# Side-chain replacements in a minibinder against a Cytophagales Rieske protein

The target is a Rieske (2Fe-2S) protein from Cytophagales.

Target sequence: MEWIKIFDSEASAKATIPFTKARAVVVQGREICVAHTAAGLFAVDNVCPHLGDALSRGTTNYLNEIICPWHSYRFHLQTGEECRGRTQPLKRYALEIREDGVYVEMPAKAPA

Starting binder sequence: SAEELRIIDIEWEAIQEFFREIARAAGIPERPIDEMIQGLSEDDRENFEELKRHHRERRARLLQ

Computed backbone of the complex, before any changes:
Amino acid sequence: MEWIKIFDSEASAKATIPFTKARAVVVQGREICVAHTAAGLFAVDNVCPHLGDALSRGTTNYLNEIICPWHSYRFHLQTGEECRGRTQPLKRYALEIREDGVYVEMPAKAPA
Amino acid sequence: SAEELRIIDIEWEAIQEFFREIARAAGIPERPIDEMIQGLSEDDRENFEELKRHHRERRARLLQ
Repeated sequence: MEWIKIFDSEASAKATIPFTKARAVVVQGREICVAHTAAGLFAVDNVCPHLGDALSRGTTNYLNEIICPWHSYRFHLQTGEECRGRTQPLKRYALEIREDGVYVEMPAKAPA
Repeated sequence: SAEELRIIDIEWEAIQEFFREIARAAGIPERPIDEMIQGLSEDDRENFEELKRHHRERRARLLQ
């Protein structure tokens, strides 16, 4: 596991990702979704487990969920669980707000 | 508080926009949102109604 800086500050992250929205961020060749809820920022896989749509095009809600734009599947951002248990859970990535930026914890890059 | 109400109303507006976009992609004519959702799948309708109920309940609690 290693920590990768994805934004220069919390303020910059929240300016890039307005409240209720999410943004795709490519980290070490992996596309992740960073979502902005009232509870803060959360990172998950950007590929919806249902049919593979980009979660970054969805919206968040007050249940701390990201809603997939295809078929409105809902995933809890802290547990990864789909609200009715119909899919595999989303993979989640830890975020850390530091003095010098916003970091995400990623699996170590595989050797070439 | 007035700020909390503003926040939950912003969240509710975002949810409504999300479902309007789903309805538009399905070819449903632009109408009041409660009419547009009637043309969606059962899952979409149930999701919308659940989120609407949660918004109303949360808003009512804040006004106590």

All structures and rankings here are computed predictions, and none has been checked by experiment.

## Helix 3 and the target's arginines

The first trial, D43S, ranks far lower than the starting design, which serves as the template until a variant outranks it. In binder helix 3, D43 forms salt bridges with target R84 and R86. With serine there, the binder cannot be placed on the target with confidence. A neutral hydroxyl is probably a poor substitute for a carboxylate beside these positive charges.

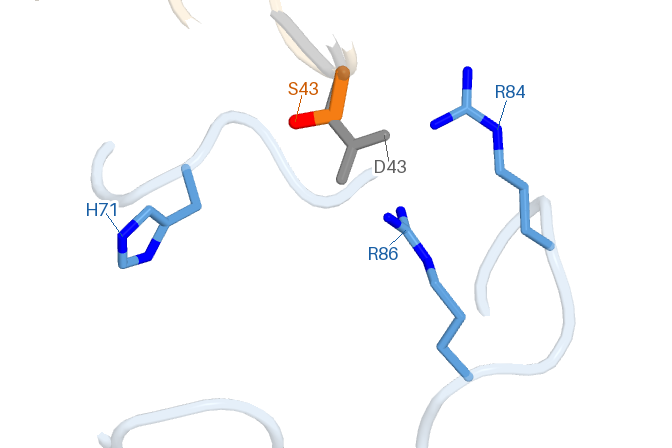
D43S, laid onto the template's pose near target H71, R84 and R86, with the old side chain in gray, the new one in orange and target residues in blue. Here and below, any dashes link polar atoms that lie close in one sampled model; a bond that most other predictions lack is treated as absent in the text.

E50D leaves the ranking about the same, and the template keeps E50. The shorter acid preserves the salt bridge to target R74, although binder N47 loses its hydrogen bond to target R84. Either length of acidic side chain appears able to serve R74.

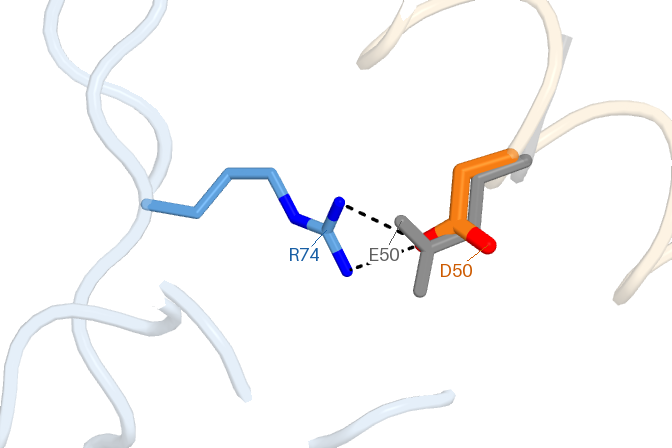
E50D beside target R74.

A similar replacement one turn earlier, E46D, ranks about level with the template and is not carried forward. Aspartate pairs with target R84 as glutamate does, and the hydrogen bond from binder N47 to R84 again disappears. Together, these trials suggest that this hydrogen bond contributes little.

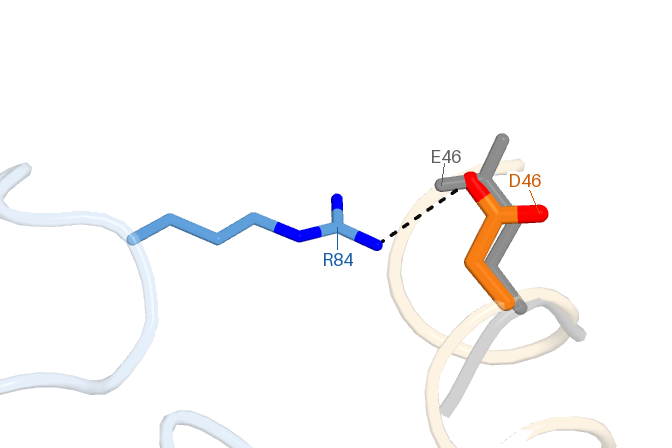
E46D beside target R84.

## Helices 1 and 2

I10E is expected to hurt. In helix 1, I10 rests against the ring of target F19, whereas the glutamate variant has no reliably predicted binding position. The likely cost is the exchange of a hydrophobic contact for a charge that is better accommodated in water.

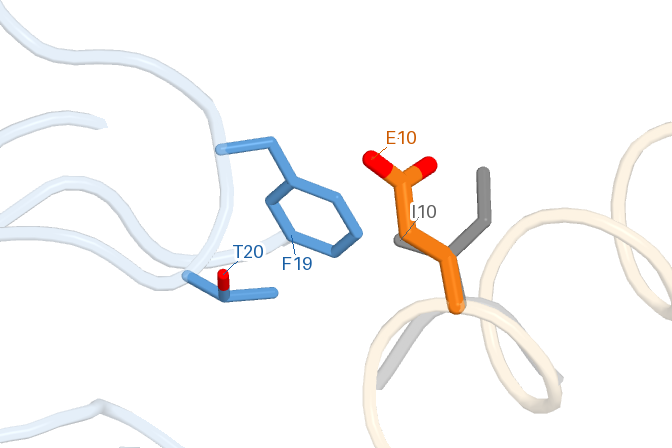
I10E near target F19 and T20.

F18Q+A26R ranks higher and becomes the template. Binder F18 lies against target T59, I67, C68, P69 and S72. Q18 contacts G58, T59 and I67, and it makes hydrogen bonds to the T59 side chain and the backbone of T59, I67 and C68. An amide can both donate and accept hydrogen bonds, which may suit this accessible stretch of backbone better than a phenyl ring does.

Farther along helix 1, A26 has no persistent target contact, while R26 lies against target W70 and hydrogen-bonds to its backbone. Binder I22 also gains contact with target P69 and S72, and binder A25 with W70. Because the replacements arrive together, the gain cannot be assigned to either alone.

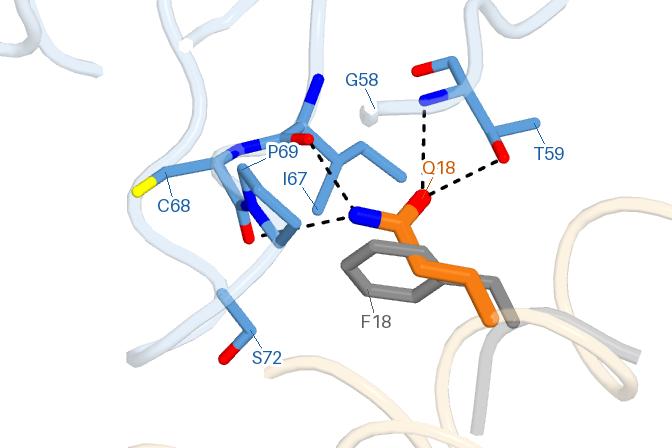
F18Q among target G58, T59, I67, C68, P69 and S72.

D34E makes no appreciable difference, so the template stands. Neither acid at this helix 2 position stays in contact with the target, and a neutral result is unsurprising for a conservative change away from the interface.

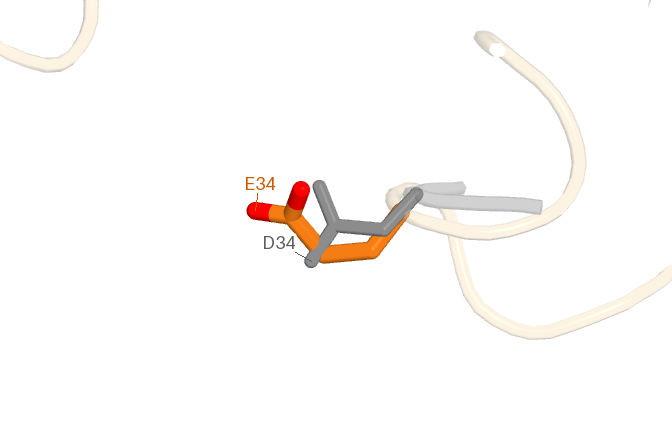
D34E, with no target residue close enough to be drawn.

The combination I22A+E46D ranks lower. Binder I22 sits against target P69 and S72, but alanine only grazes P69, and the salt bridge from position 46 to target R84 dwindles to a marginal contact. Binder Q18 gains contact with P69, while binder N47 stops resting against target R74. The earlier neutral result for E46D points toward the lost bulk at position 22, but it comes from a different template, and this trial does not separate the two.

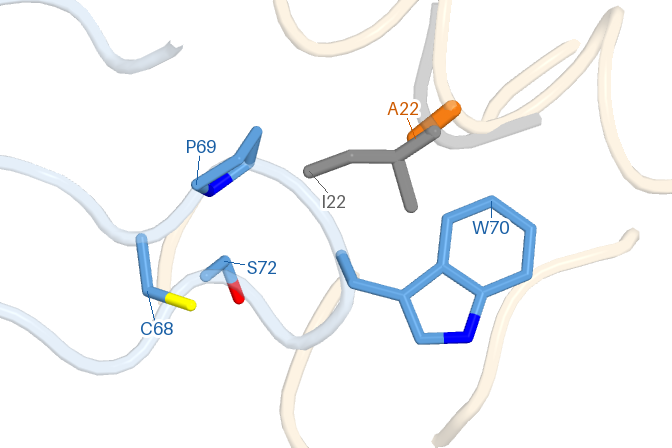
I22A near target C68, P69, W70 and S72.

With I22R, the design ranks far lower. The isoleucine's fit against target P69 and S72 gives way to a complex whose arrangement is uncertain. A long, charged side chain is probably hard to accommodate where a compact hydrophobic one meets the proline ring.

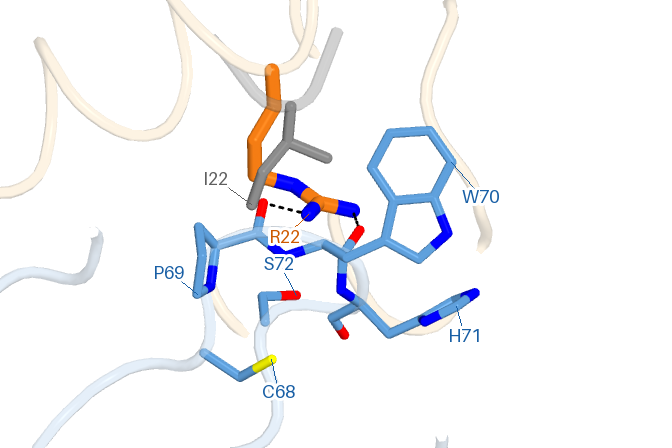
I22R near target C68, P69, W70, H71 and S72.

The replacement I15N is expected to hurt. Binder I15 leans on target N61, whereas asparagine hydrogen-bonds to target T59 and the backbone of T60, and touches I67. New hydrogen bonds thus do not guarantee a higher rank. Here they may fail to repay the cost of taking an amide out of water and giving up the isoleucine's packing.

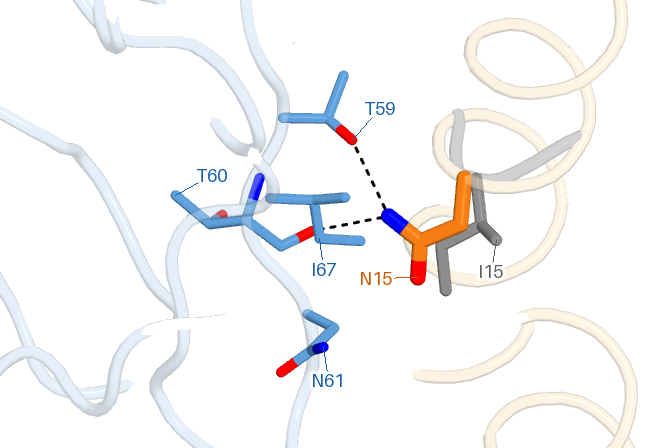
I15N among target T59, T60, N61 and I67.

## Helix 3 and the target's Y62–L63 loop

H54I ranks higher and joins F18Q and A26R in the template. Both histidine and isoleucine contact target Y62 and L63. A backbone hydrogen bond between position 54 and Y62 is lost, as is the packing of binder L51 against target R74. No new contact explains the gain, but a branched, nonpolar side chain plausibly matches the tyrosine ring and leucine better than a polar imidazole does.

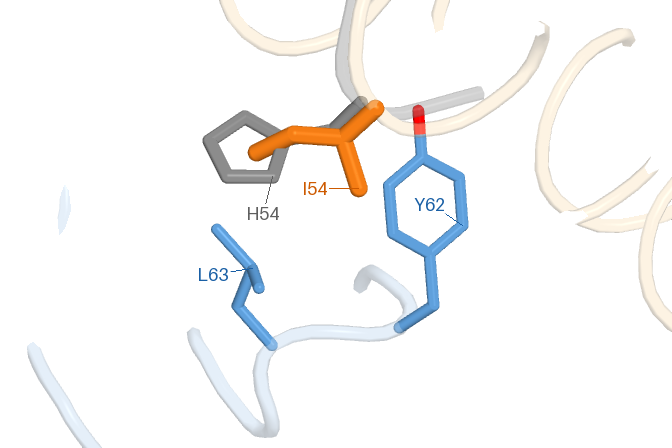
H54I beside target Y62 and L63.

Against this template, E46D+I54Y ranks lower. Y54 keeps the contacts with target Y62 and L63, but D46 scarcely reaches target R84, the salt-bridge partner of E46. R84 also loses its bridge with binder D43 and gains one with binder E50. Binder L51 regains contact with target R74, and binder H55 gains a backbone hydrogen bond with Y62. The rearranged charge pairs, the bulkier ring or both could account for the drop.

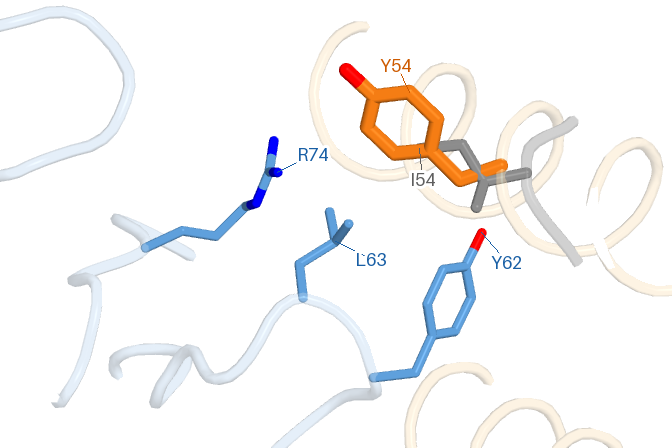
I54Y near target Y62, L63 and R74.

H55Y is expected to help greatly, and it is carried into the template. Like histidine, the tyrosine lies against target Y62, but helix 1 now engages that residue more fully: binder I8 touches it, and binder E11 hydrogen-bonds to its backbone. Binder L51 takes over from N47 in packing against target R74, and binder Q18 loses its contacts with target I67. The larger aromatic ring may help helices 1 and 3 settle around Y62 together.

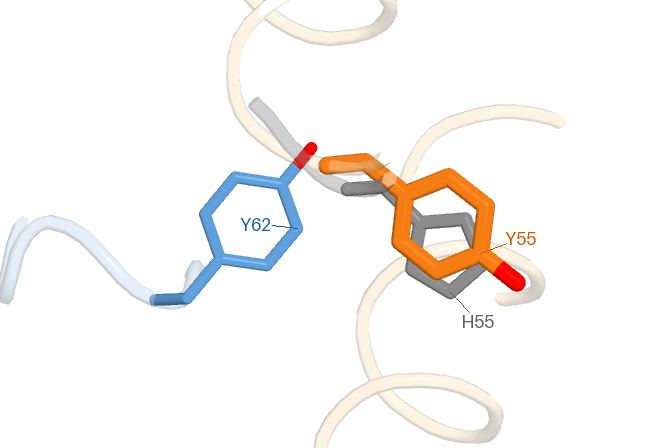
H55Y beside target Y62.

At the same position, Y55L ranks far lower. Leucine still touches target Y62, but binder I8 and I15 lose their contacts with it, and I15 also leaves target N61. Renewed hydrogen bonds from binder Q18 to the backbone of target I67 and C68 do not compensate. Since tyrosine outranks both histidine and leucine, the site seems to favor its size and shape over a small ring or hydrophobicity alone.

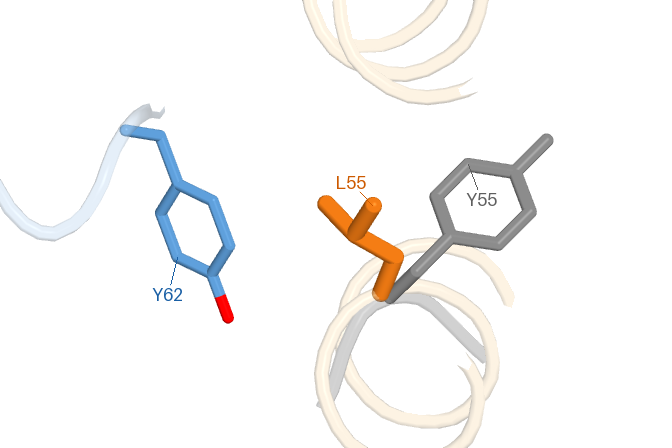
Y55L beside target Y62.

## Around target T20, T59 and S72

Q18R+D44A is expected to hurt severely. In the template, Q18 hydrogen-bonds to the side chain and backbone of target T59 and touches P69, while binder D44 hydrogen-bonds to target S72. The variant yields no dependable model of the complex. Arginine may be too long for the site, and alanine has no side-chain group to bond with S72, but their separate effects are unknown.

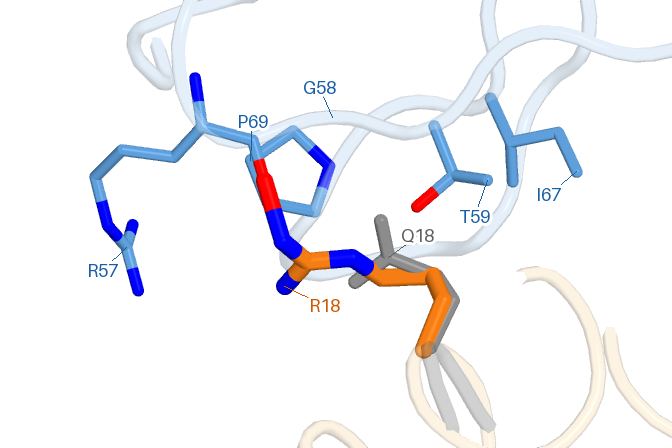
Q18R near target R57, G58, T59, I67 and P69.

The single replacement Q18Y ranks lower. Tyrosine contacts target T59 and I67 and hydrogen-bonds to the backbone of I67 and C68, but it lacks glutamine's hydrogen bonds to T59. Binder I22 also leaves target P69 and S72, and binder N47 loses its bond to the S72 side chain. The ring probably takes up enough room to disturb its neighbors' contacts.

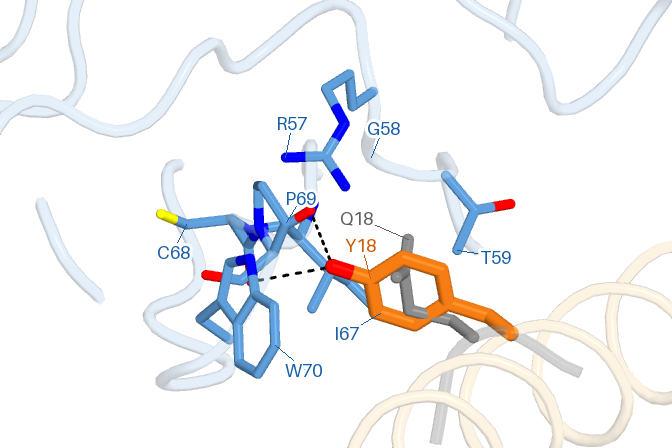
Q18Y among target G58, T59, I67, C68 and P69.

A14L ranks far below the template. Binder A14 fits against target T20, and with leucine in its place the binder's position becomes uncertain. The helix likely passes so close to the target here that a methyl group fits and a large branched side chain does not.

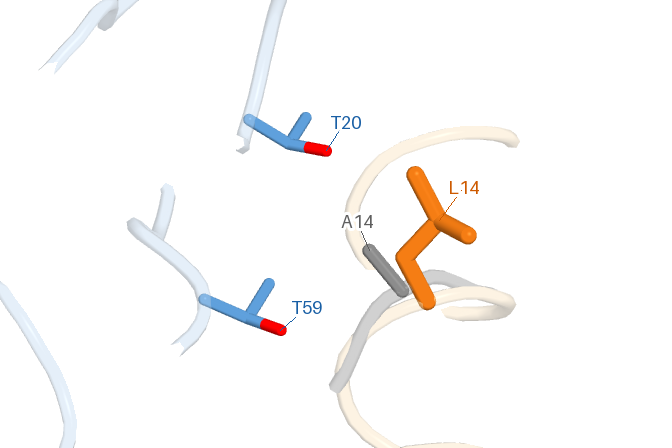
A14L near target T20 and T59.

I15F is expected to hurt substantially. Binder I15 nestles against target N61 and Y62, whereas phenylalanine only brushes T59 and I67. Y62 also loses its contact with binder I8 and the hydrogen bonds from its backbone to binder E11 and R58. Gains between binder Q18 and target I67, and between binder N47 and target R74, do not offset this. Taken with I15N, the result suggests a preference for a medium-sized aliphatic side chain.

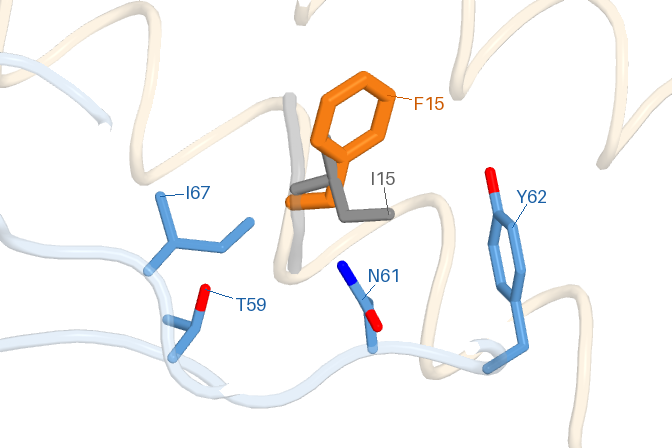
I15F among target T59, N61, Y62 and I67.

In helix 3, D44Q ranks far lower. The aspartate's hydrogen bond to target S72 is exchanged for one to the backbone of target W70 and a contact with H71. Binder Q18 gains bonds to the backbone of target I67 and C68, but binder I22 leaves S72, and binder I15 leaves target N61 and Y62. These distant losses suggest that the longer, neutral side chain shifts how the binder sits, although length and charge are not tested separately.

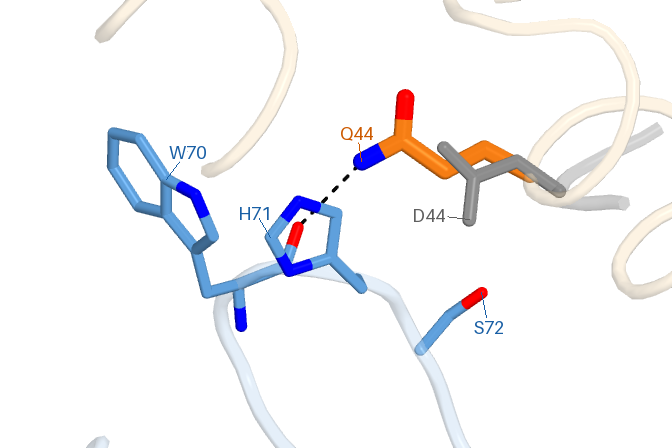
D44Q near target W70, H71 and S72.

E11Q leaves the ranking essentially unchanged, and the template retains E11. Glutamine keeps the contacts with target F19 and Y62 but loses the hydrogen bond to the Y62 backbone. At this helix 1 position, packing appears to matter more than the charge or that bond.

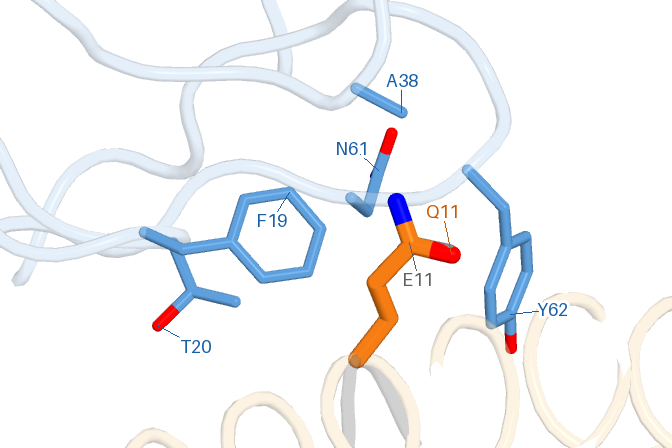
E11Q among target F19, T20, A38, N61 and Y62.

## The interface as a whole

The best design carries F18Q+A26R+H54I+H55Y. It ranks far higher than the starting design, and its interface is predicted with confidence.

Final binder sequence: SAEELRIIDIEWEAIQEQFREIARARGIPERPIDEMIQGLSEDDRENFEELKRIYRERRARLLQ

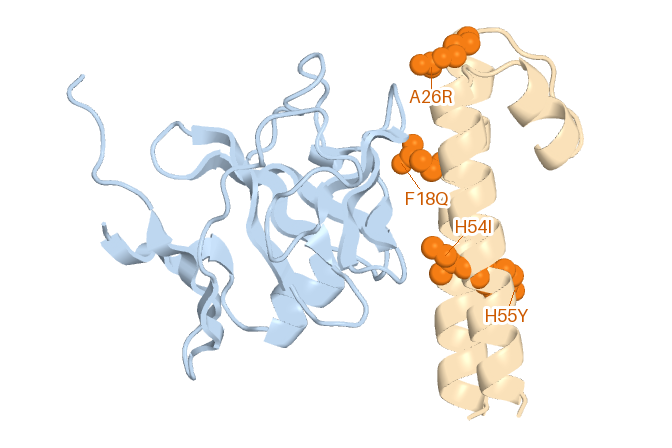
The final complex, with the target in pale blue, the binder in pale orange and the side chains that differ from the start as orange spheres.

The predictions favor a binder that surrounds target Y62 from helices 1 and 3, with tyrosine at position 55 and isoleucine at 54 and 15, supported by I8 and E11. Elsewhere on helix 1, they favor a hydrophobic residue at 10 against target F19, a small one at 14 against target T20, and a branched nonpolar one at 22 against target P69. Glutamine at 18 and arginine at 26, favored as a pair, supply hydrogen bonds to target T59 and the backbone of W70.

On helix 3, the preferred design keeps aspartate at 43 for target R86 and at 44 for target S72, while binder N47 and an acid of either length at 50 engage target R74. The predictions argue against neutral replacements for D43 or D44, charge at 10 or 22, added bulk at 14, asparagine at 15, aromatic rings at 15 or 18, and a smaller side chain in place of Y55.